Student: The target is a DUF3630 family protein from Fodinibius.

Target sequence: MKNTNTVLIQKDNLCIEQCSCCDNIHLMYQSLLLKFTPESFADFEAALSKLDFENRAITFGDGTDKMLINTPQKEIQLCFTKKEFELLRQSLKEALLMLEVSHILYG

Starting nanobody sequence: QVQLVESGGGLVRTGGSLRLSCAASGSISEIYLAKWYRQAPGLQREWIATIYIDGSTKYASSVEGRFTGSRENEETVYLYLNNLEPEDTAVYYCEVYNGDFSDYYWGQGTQVTVSS

Predicted starting complex, target first:
């Protein structure tokens, strides 16, 4: 099968693609594959843009600071260091810009 | 299962005020953002407000200055409707995003009727 996905962002171990068949967006980061509609992707970026790592981070028993982000399954939370969170947030913002450029150029 | 319950609607005269609420039940631990929509008879659904986790808000131009969104707590948001006009008559819906990657939660809506 030919690859029909459009890569919006590729950094380190983070990749964001849009599926040409349904316009859904796939975020691949570390062990995670997260799937979004275009609307839910924009809302995810908007939500994370309003979070402040220093105010929300929890210090774990090993002394590391991590931010927890809820998922629809309450037993599962996403867990990020500051650097991981900042990379994620910036990558979401850049992917949205790429989606906006794509709509302007190709409709 | 998560359930959203909108409430606070009713019949009010022009110039009146109402407070709508949207409460999540079940296992939602935190509302990252909530959106308010309304749908008048025979019209398309209209986005009117978004309330973010940090308390910041956005409004449609049709309601800015008259409507105010706020958060009560991690599971409840409000929409204050002031200086209501007959054109505000609609069913008001709340949509909640709690980190869901592809699903949103909607209630059945709450009716607001503004009489002249």
């Amino acid at each position: 099968m030919k690859n029909t996905n459009t890569v919006l962002i590729q950094k380190d171990n983070l990749c964001i693609e849009q599926c040409s068949c349904c316009d859904n967006i796939h975020l691949m980061y570390q062990s995670l594959l997260l799937k979004f509609t275009p609307e839910s992707f924009a809302d995810f970026e908007a939500a994370l843009s309003k979070l402040d790592f220093e105010n929300r981070a929890i210090t774990f028993g090993d002394g590391t600071d991590k931010m927890l982000i809820n998922t629809p399954q309450k037993e599962i939370q996403l867990c990020f260091t500051k650097k991981e969170f900042e990379l994620l947030r910036q990558s979401l913002k850049e992917a949205l810009l790429m989606l906006e450029v794509s709509h302007i150029l190709y409709g | 299962q998560v359930q959203l319950v909108e409430s606070g609607g009713g019949l009010v005269r022009t110039g009146g005020s109402l407070r709508l609420s949207c409460a999540a039940s079940g296992s939602i631990s935190e509302i990252y953002l909530a959106k308010w929509y309304r749908q008048a008879p025979g019209l398309q659904r209209e986005w009117i407000a978004t309330i973010y986790i940090d308390g910041s808000t956005k409004y449609a131009s049709s309601v800015e200055g008259r409507f105010t969104g706020s958060r009560e707590n991690e599971e409840t948001v409000y929409l204050y409707l002031n200086n209501l006009e007959p054109e505000d008559t609609a069913v008001y819906y709340c949509e909640v995003y709690n980190g869901d990657f592809s699903d949103y939660y909607w209630g059945q809506g709450t009716q607001v009727t503004v009489s002249s």

Tutor: Every structure and outcome here reflects a computed picture of the interface, and none is a laboratory measurement.

Student: Numbering sequentially along each chain, the first round makes F101N and Y105V in the binder. F101 lies against target L34, F36, F44, T71, P72 and L78, with a backbone hydrogen bond to S40, while Y105 only grazes target P72. What happens?

Tutor: Predicted binding is essentially unchanged, so the starting design remains the incumbent, our best so far. Neither new residue keeps a steady contact. Binder Y52 reaches target A46 and binder N98 gains a backbone hydrogen bond to target N70, which may offset the losses.

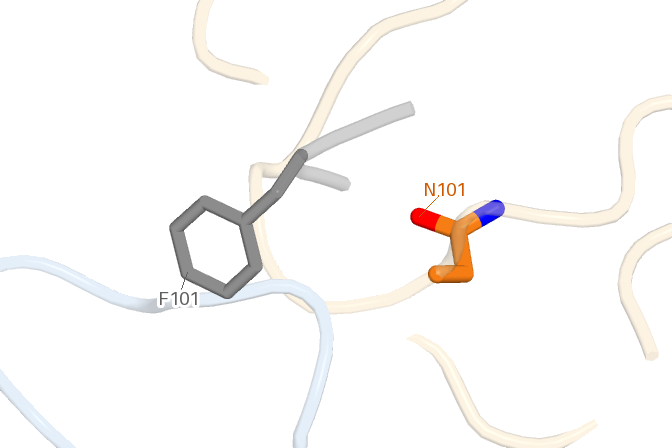
F101N, with the old binder overlaid on the new pose, the old side chain gray and the new one orange; target residues, blue in close-ups, are too distant to appear. Dashes in these pictures mark polar contacts in a single prediction; the text follows the consensus of the predictions, so the two can differ.

Student: What about L33I with S56R? Binder L33 rests on target D43, and S56 brushes target K50.

Tutor: Predicted binding is greatly reduced, and the incumbent stays. The binder cannot be placed reliably on the target, so there are no contacts to explain the loss or single out either substitution.

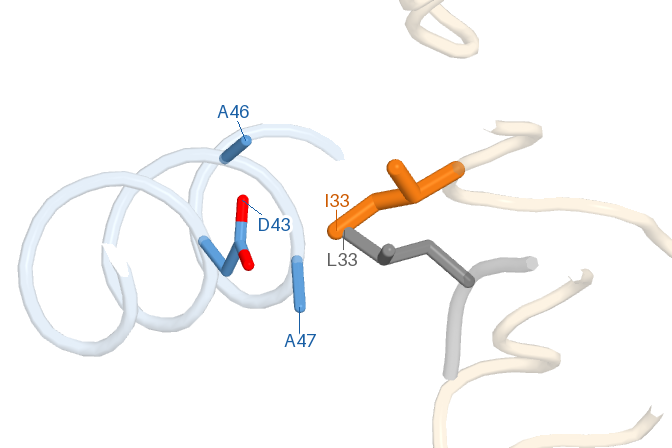
L33I, with target D43, A46 and A47.

Student: Binder Y97, in CDR3, sits against target D43, F44 and A47. How does Y97F fare?

Tutor: It is predicted to improve binding and is carried forward. F97 touches the same residues. Since only the hydroxyl is removed, the ring probably does the useful work, and a polar tip may be costly to bury beside target F44 and A47.

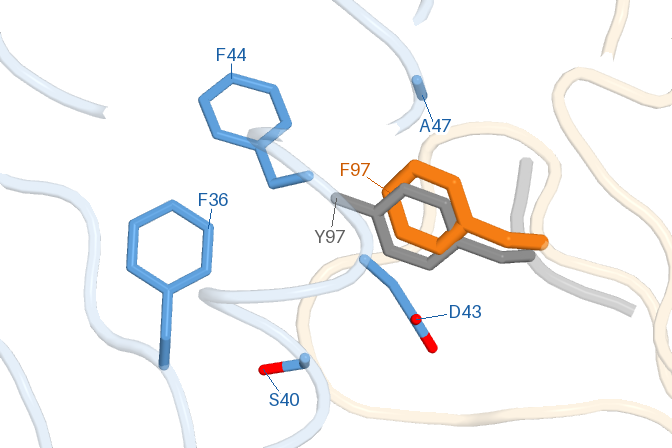
Y97F, with target F36, S40, D43, F44 and A47.

Student: Next is F101N alone. In this incumbent, F101 contacts target L34, F36 and F44, and its backbone hydrogen-bonds to S40.

Tutor: Predicted binding is reduced, so F101 stays. N101 touches only target P72, suggesting that a small polar amide cannot replace the ring's nonpolar contacts. The first round tolerates it alongside Y105V and with Y97 present, so the cost seems to depend on context.

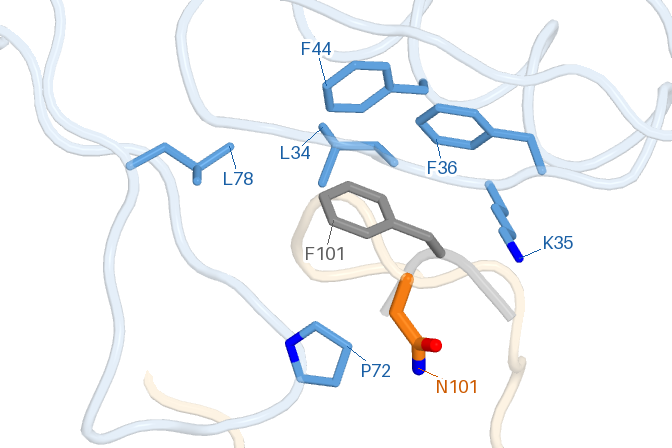
F101N, with target L34, F36, F44, P72 and L78.

Student: And Y32L with S56A? Binder Y32, in CDR1, touches target A47 and hydrogen-bonds to the backbone of N70. Binder S56 now hydrogen-bonds to target K50.

Tutor: The pair is predicted to impair binding severely and is dropped. No trustworthy arrangement of the complex emerges. Losing the ring or either hydrogen bond could matter, but this round cannot separate them.

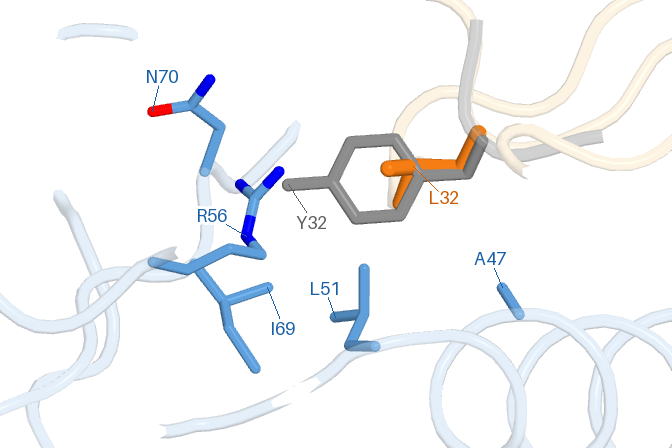
Y32L, with target A47, L51, R56, I69 and N70.

Student: What does Y32F do to that same tyrosine, with its contacts to target A47 and N70?

Tutor: Predicted binding is improved, making this the incumbent. F32 gives up the hydrogen bond but nestles against target F44, A47 and I69, a nonpolar patch that seems to suit a plain ring. Binder S29 also gains a hydrogen bond to the backbone of target T71.

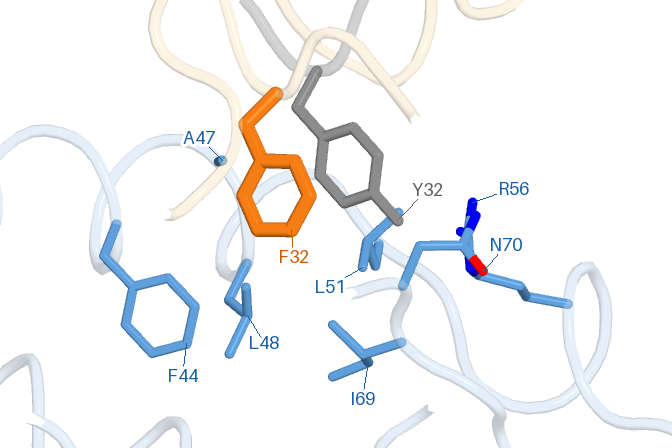
Y32F, with target F44, A47, I69 and N70.

Student: Now D100P and D103N, both in CDR3. D100 leans on target P72, and D103 has no lasting contact.

Tutor: Together they are predicted to improve binding, and both are kept. P100 meets target F44 and T71, while N103 meets P72. Binder F101 shifts from target F36 toward T71 and P72. Proline may stiffen the loop and add nonpolar surface, and shedding negative charge may help near an acidic helix, but the credit belongs to the pair.

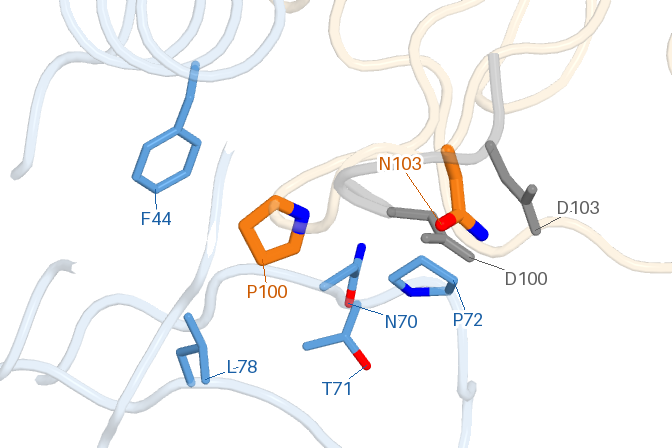
D100P and D103N, with the old binder overlaid on the new pose and target F44, T71 and P72.

Student: Then come N98V and S102N. Binder N98 touches target P72, while S102 hydrogen-bonds to target S40 and the backbone of T37.

Tutor: Predicted binding is improved, and both join the incumbent. V98 stays on target P72, and N102 rests against S40 without those hydrogen bonds. Valine may be a better partner for proline's nonpolar ring, though neither substitution is tested alone here.

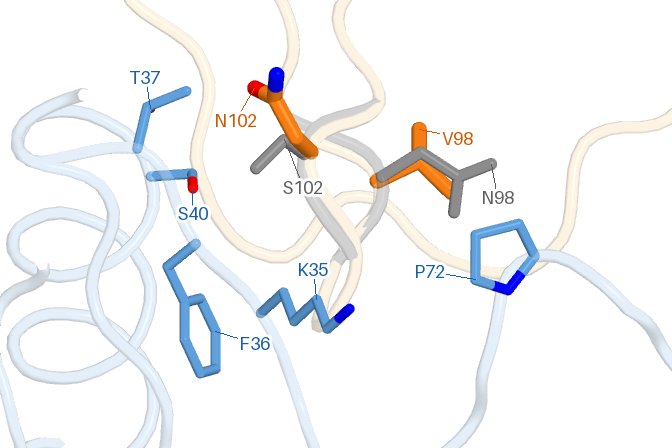
S102N and N98V, with target F36, T37, S40 and P72.

Student: Binder G99 only skims target N70, T71 and P72. What comes of G99H?

Tutor: Predicted binding is sharply reduced, so glycine stays. H99 presses against all three, but binder S29 and E30 lose their hydrogen bonds to that target loop, and binder F32 leaves target F44. The added bulk may displace CDR1, or CDR3 may need glycine's backbone freedom.

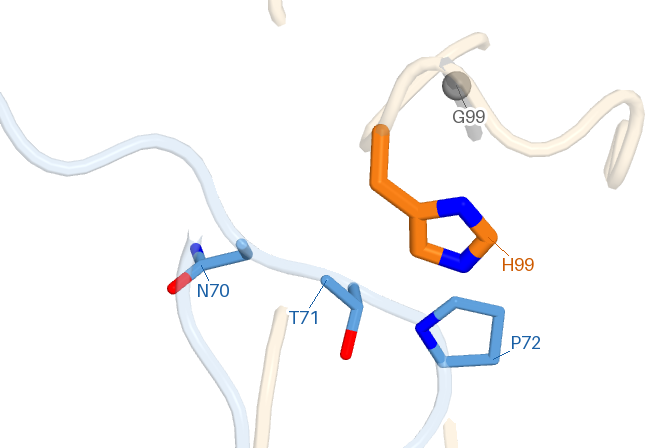
G99H, with target N70, T71 and P72.

Student: How about Y104L? Binder Y104 lies along target E39 and S40 and hydrogen-bonds to D43.

Tutor: That is predicted to impair binding greatly, and the incumbent stands. L104 still touches target E39 and S40, but its side chain cannot hydrogen-bond to D43. The missing bond or the missing ring could be responsible.

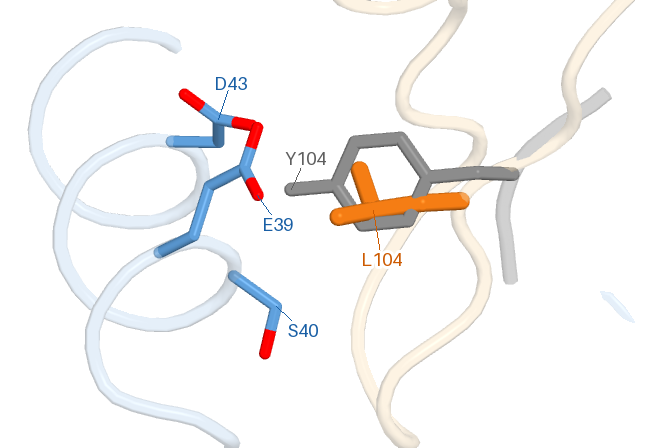
Y104L, with target E39, S40 and D43.

Student: And S56T with Y104P? Binder S56 is only just in reach of target K50, and Y104 has those same contacts with target E39, S40 and D43.

Tutor: Predicted binding is greatly reduced, so neither is kept. T56 remains marginal at target K50, while P104 has no steady contact. Losing the tyrosine is the likelier cause, although threonine could contribute.

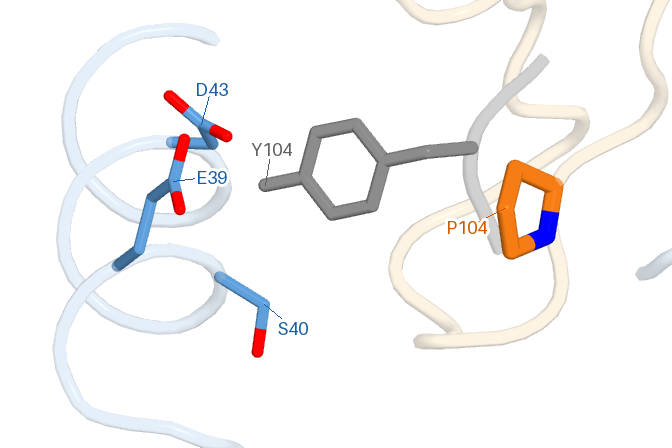
Y104P, with target E39, S40 and D43.

Student: Binder V98 sits on target P72. What does V98H do?

Tutor: It is predicted to impair binding, and valine is retained. H98 still touches target P72, but binder N102 loses target S40. A compact nonpolar side chain may fit better than a larger polar ring.

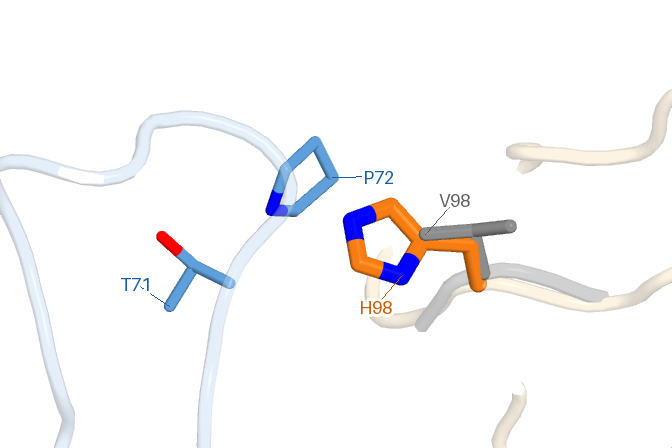
V98H, with target T71 and P72.

Student: Next are S27N and Y104V. Binder S27 has no stable contact, while Y104 touches target E39 and S40 and bonds to D43.

Tutor: Predicted binding is reduced, leaving the incumbent in place. N27 grazes target P72, Q73 and K74, and V104 hardly reaches S40. The lost tyrosine contacts probably matter, but the contacts do not make clear why this costs less than Y104L.

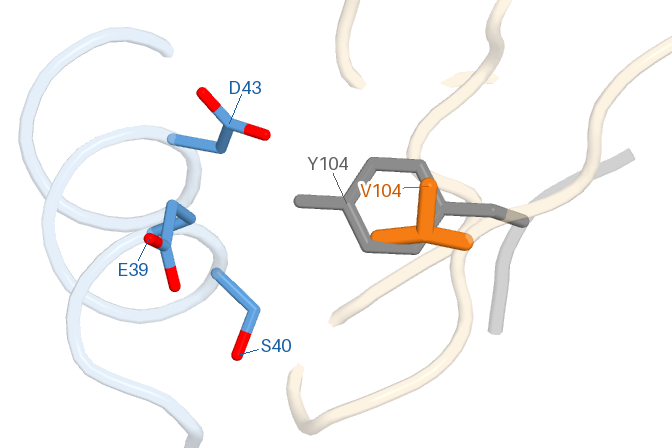
Y104V, with target E39, S40 and D43.

Student: P100D restores the original aspartate where the binder's proline now meets target F44 and T71. What follows?

Tutor: The reversal is predicted to impair binding, so proline stays. D100 touches target P72, binder F101 swings back toward target F36 and F44, and binder N102 and N103 lose their contacts. This isolates a contribution from proline, plausibly through shaping the loop.

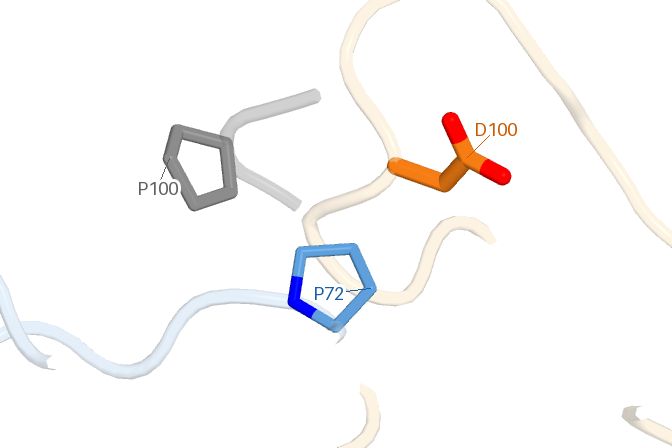
P100D, with the old binder overlaid on the new pose and target P72.

Student: In CDR2, binder I53 rests against target A47 and L51. How does I53N turn out?

Tutor: Predicted binding is much reduced, and isoleucine remains. N53 touches target A47 and even hydrogen-bonds to its backbone, but no longer contacts L51. The new bond apparently cannot pay for placing a polar amide on a nonpolar surface.

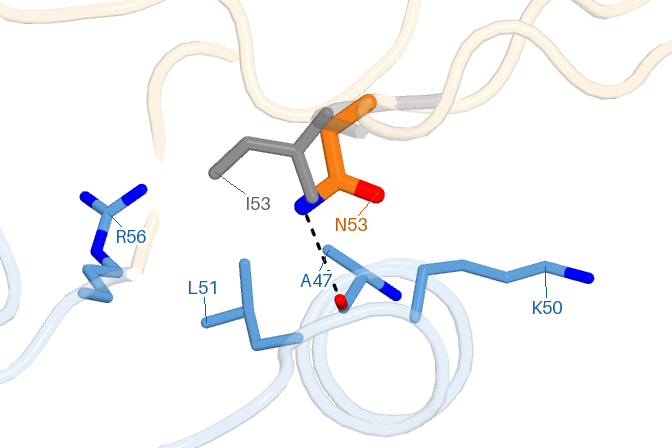
I53N, with target A47, K50, L51 and R56.

Student: Y104F removes just the hydroxyl from the tyrosine that touches target E39 and S40 and bonds to D43. What is the result?

Tutor: It is predicted to impair binding severely, so tyrosine is kept. F104 lies against target E39, S40 and D43, but the hydrogen bond is gone. That points to the hydroxyl as the key feature. Unlike those at binder positions 32 and 97, this tyrosine has a charged hydrogen-bond partner.

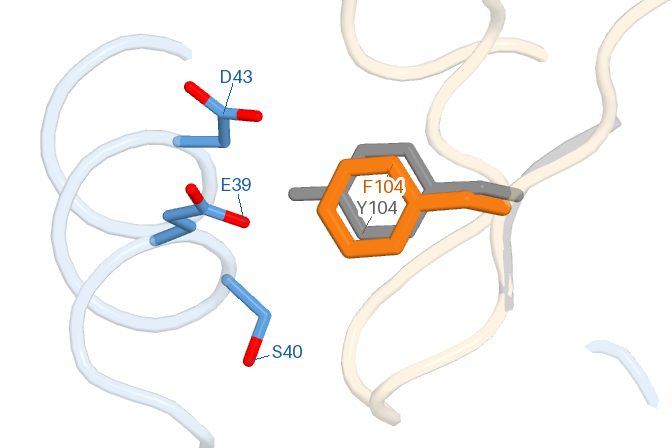
Y104F, with target E39, S40 and D43.

Student: What about F97Y with P100D? Binder F97 contacts target S40, D43 and F44, and P100 contacts target F44 and T71.

Tutor: Predicted binding is greatly reduced, and the incumbent holds. Y97 touches target D43 and F44, and D100 touches T71 and P72. Binder S29 and E30 lose hydrogen bonds, and binder F32 loses target F44. The drop exceeds that for P100D alone, consistent with both reversals doing harm.

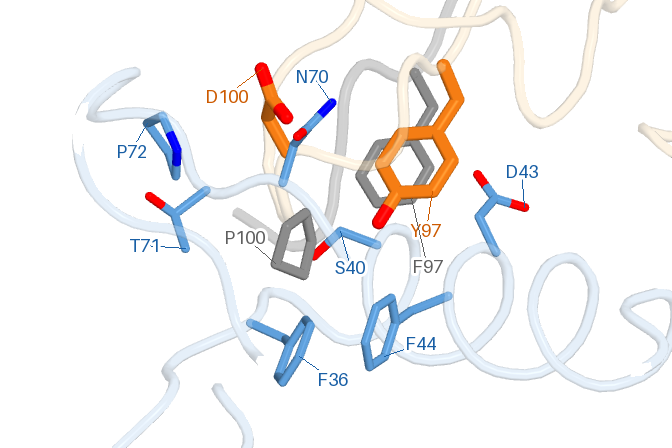
P100D and F97Y, with target S40, D43, F44, T71 and P72.

Student: Which design is best overall?

Tutor: The incumbent carrying Y32F, Y97F, N98V, D100P, S102N and D103N. Its predicted binding is greatly improved over the start, and its interface is modelled with confidence.

Final sequence: QVQLVESGGGLVRTGGSLRLSCAASGSISEIFLAKWYRQAPGLQREWIATIYIDGSTKYASSVEGRFTGSRENEETVYLYLNNLEPEDTAVYYCEVFVGPFNNYYWGQGTQVTVSS

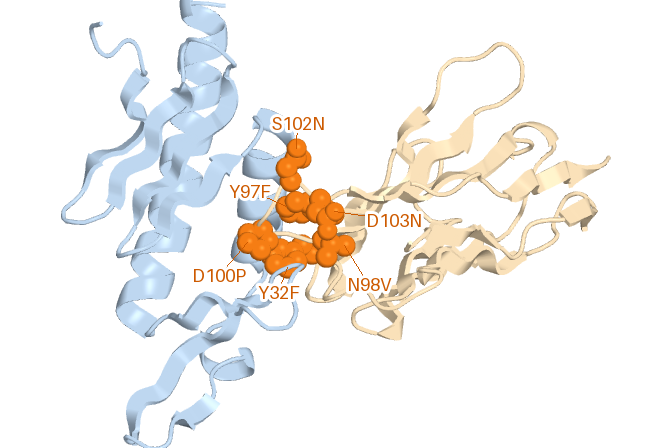
The whole final complex, with the target pale blue, the binder pale orange and side chains that differ from the start as orange spheres.

Student: So what does this target want from a binder?

Tutor: The predictions favor nonpolar cover for target F44, A47, L51 and I69, supplied by phenylalanines at binder positions 32 and 97 and isoleucine at 53. Against the target loop from N70 to P72, they favor a CDR3 with compact valine at 98, glycine at 99, proline at 100 and, less firmly, phenylalanine at 101.

Among polar contacts, they strongly favor tyrosine at binder 104, hydrogen-bonded to target D43. The modelled interface also has salt bridges from binder K35 to target D43 and from binder E30 to target R56, though no round substitutes those residues.

They argue against bulk at binder 99, histidine at 98, aspartate at 100, a polar amide at 53 and losing the hydroxyl at 104. The pairs L33I with S56R and Y32L with S56A are also disfavored, with the blame unresolved. An extra contact or hydrogen bond does not by itself improve predicted binding: it seems to help only when it suits the local surface and leaves the important neighboring contacts intact.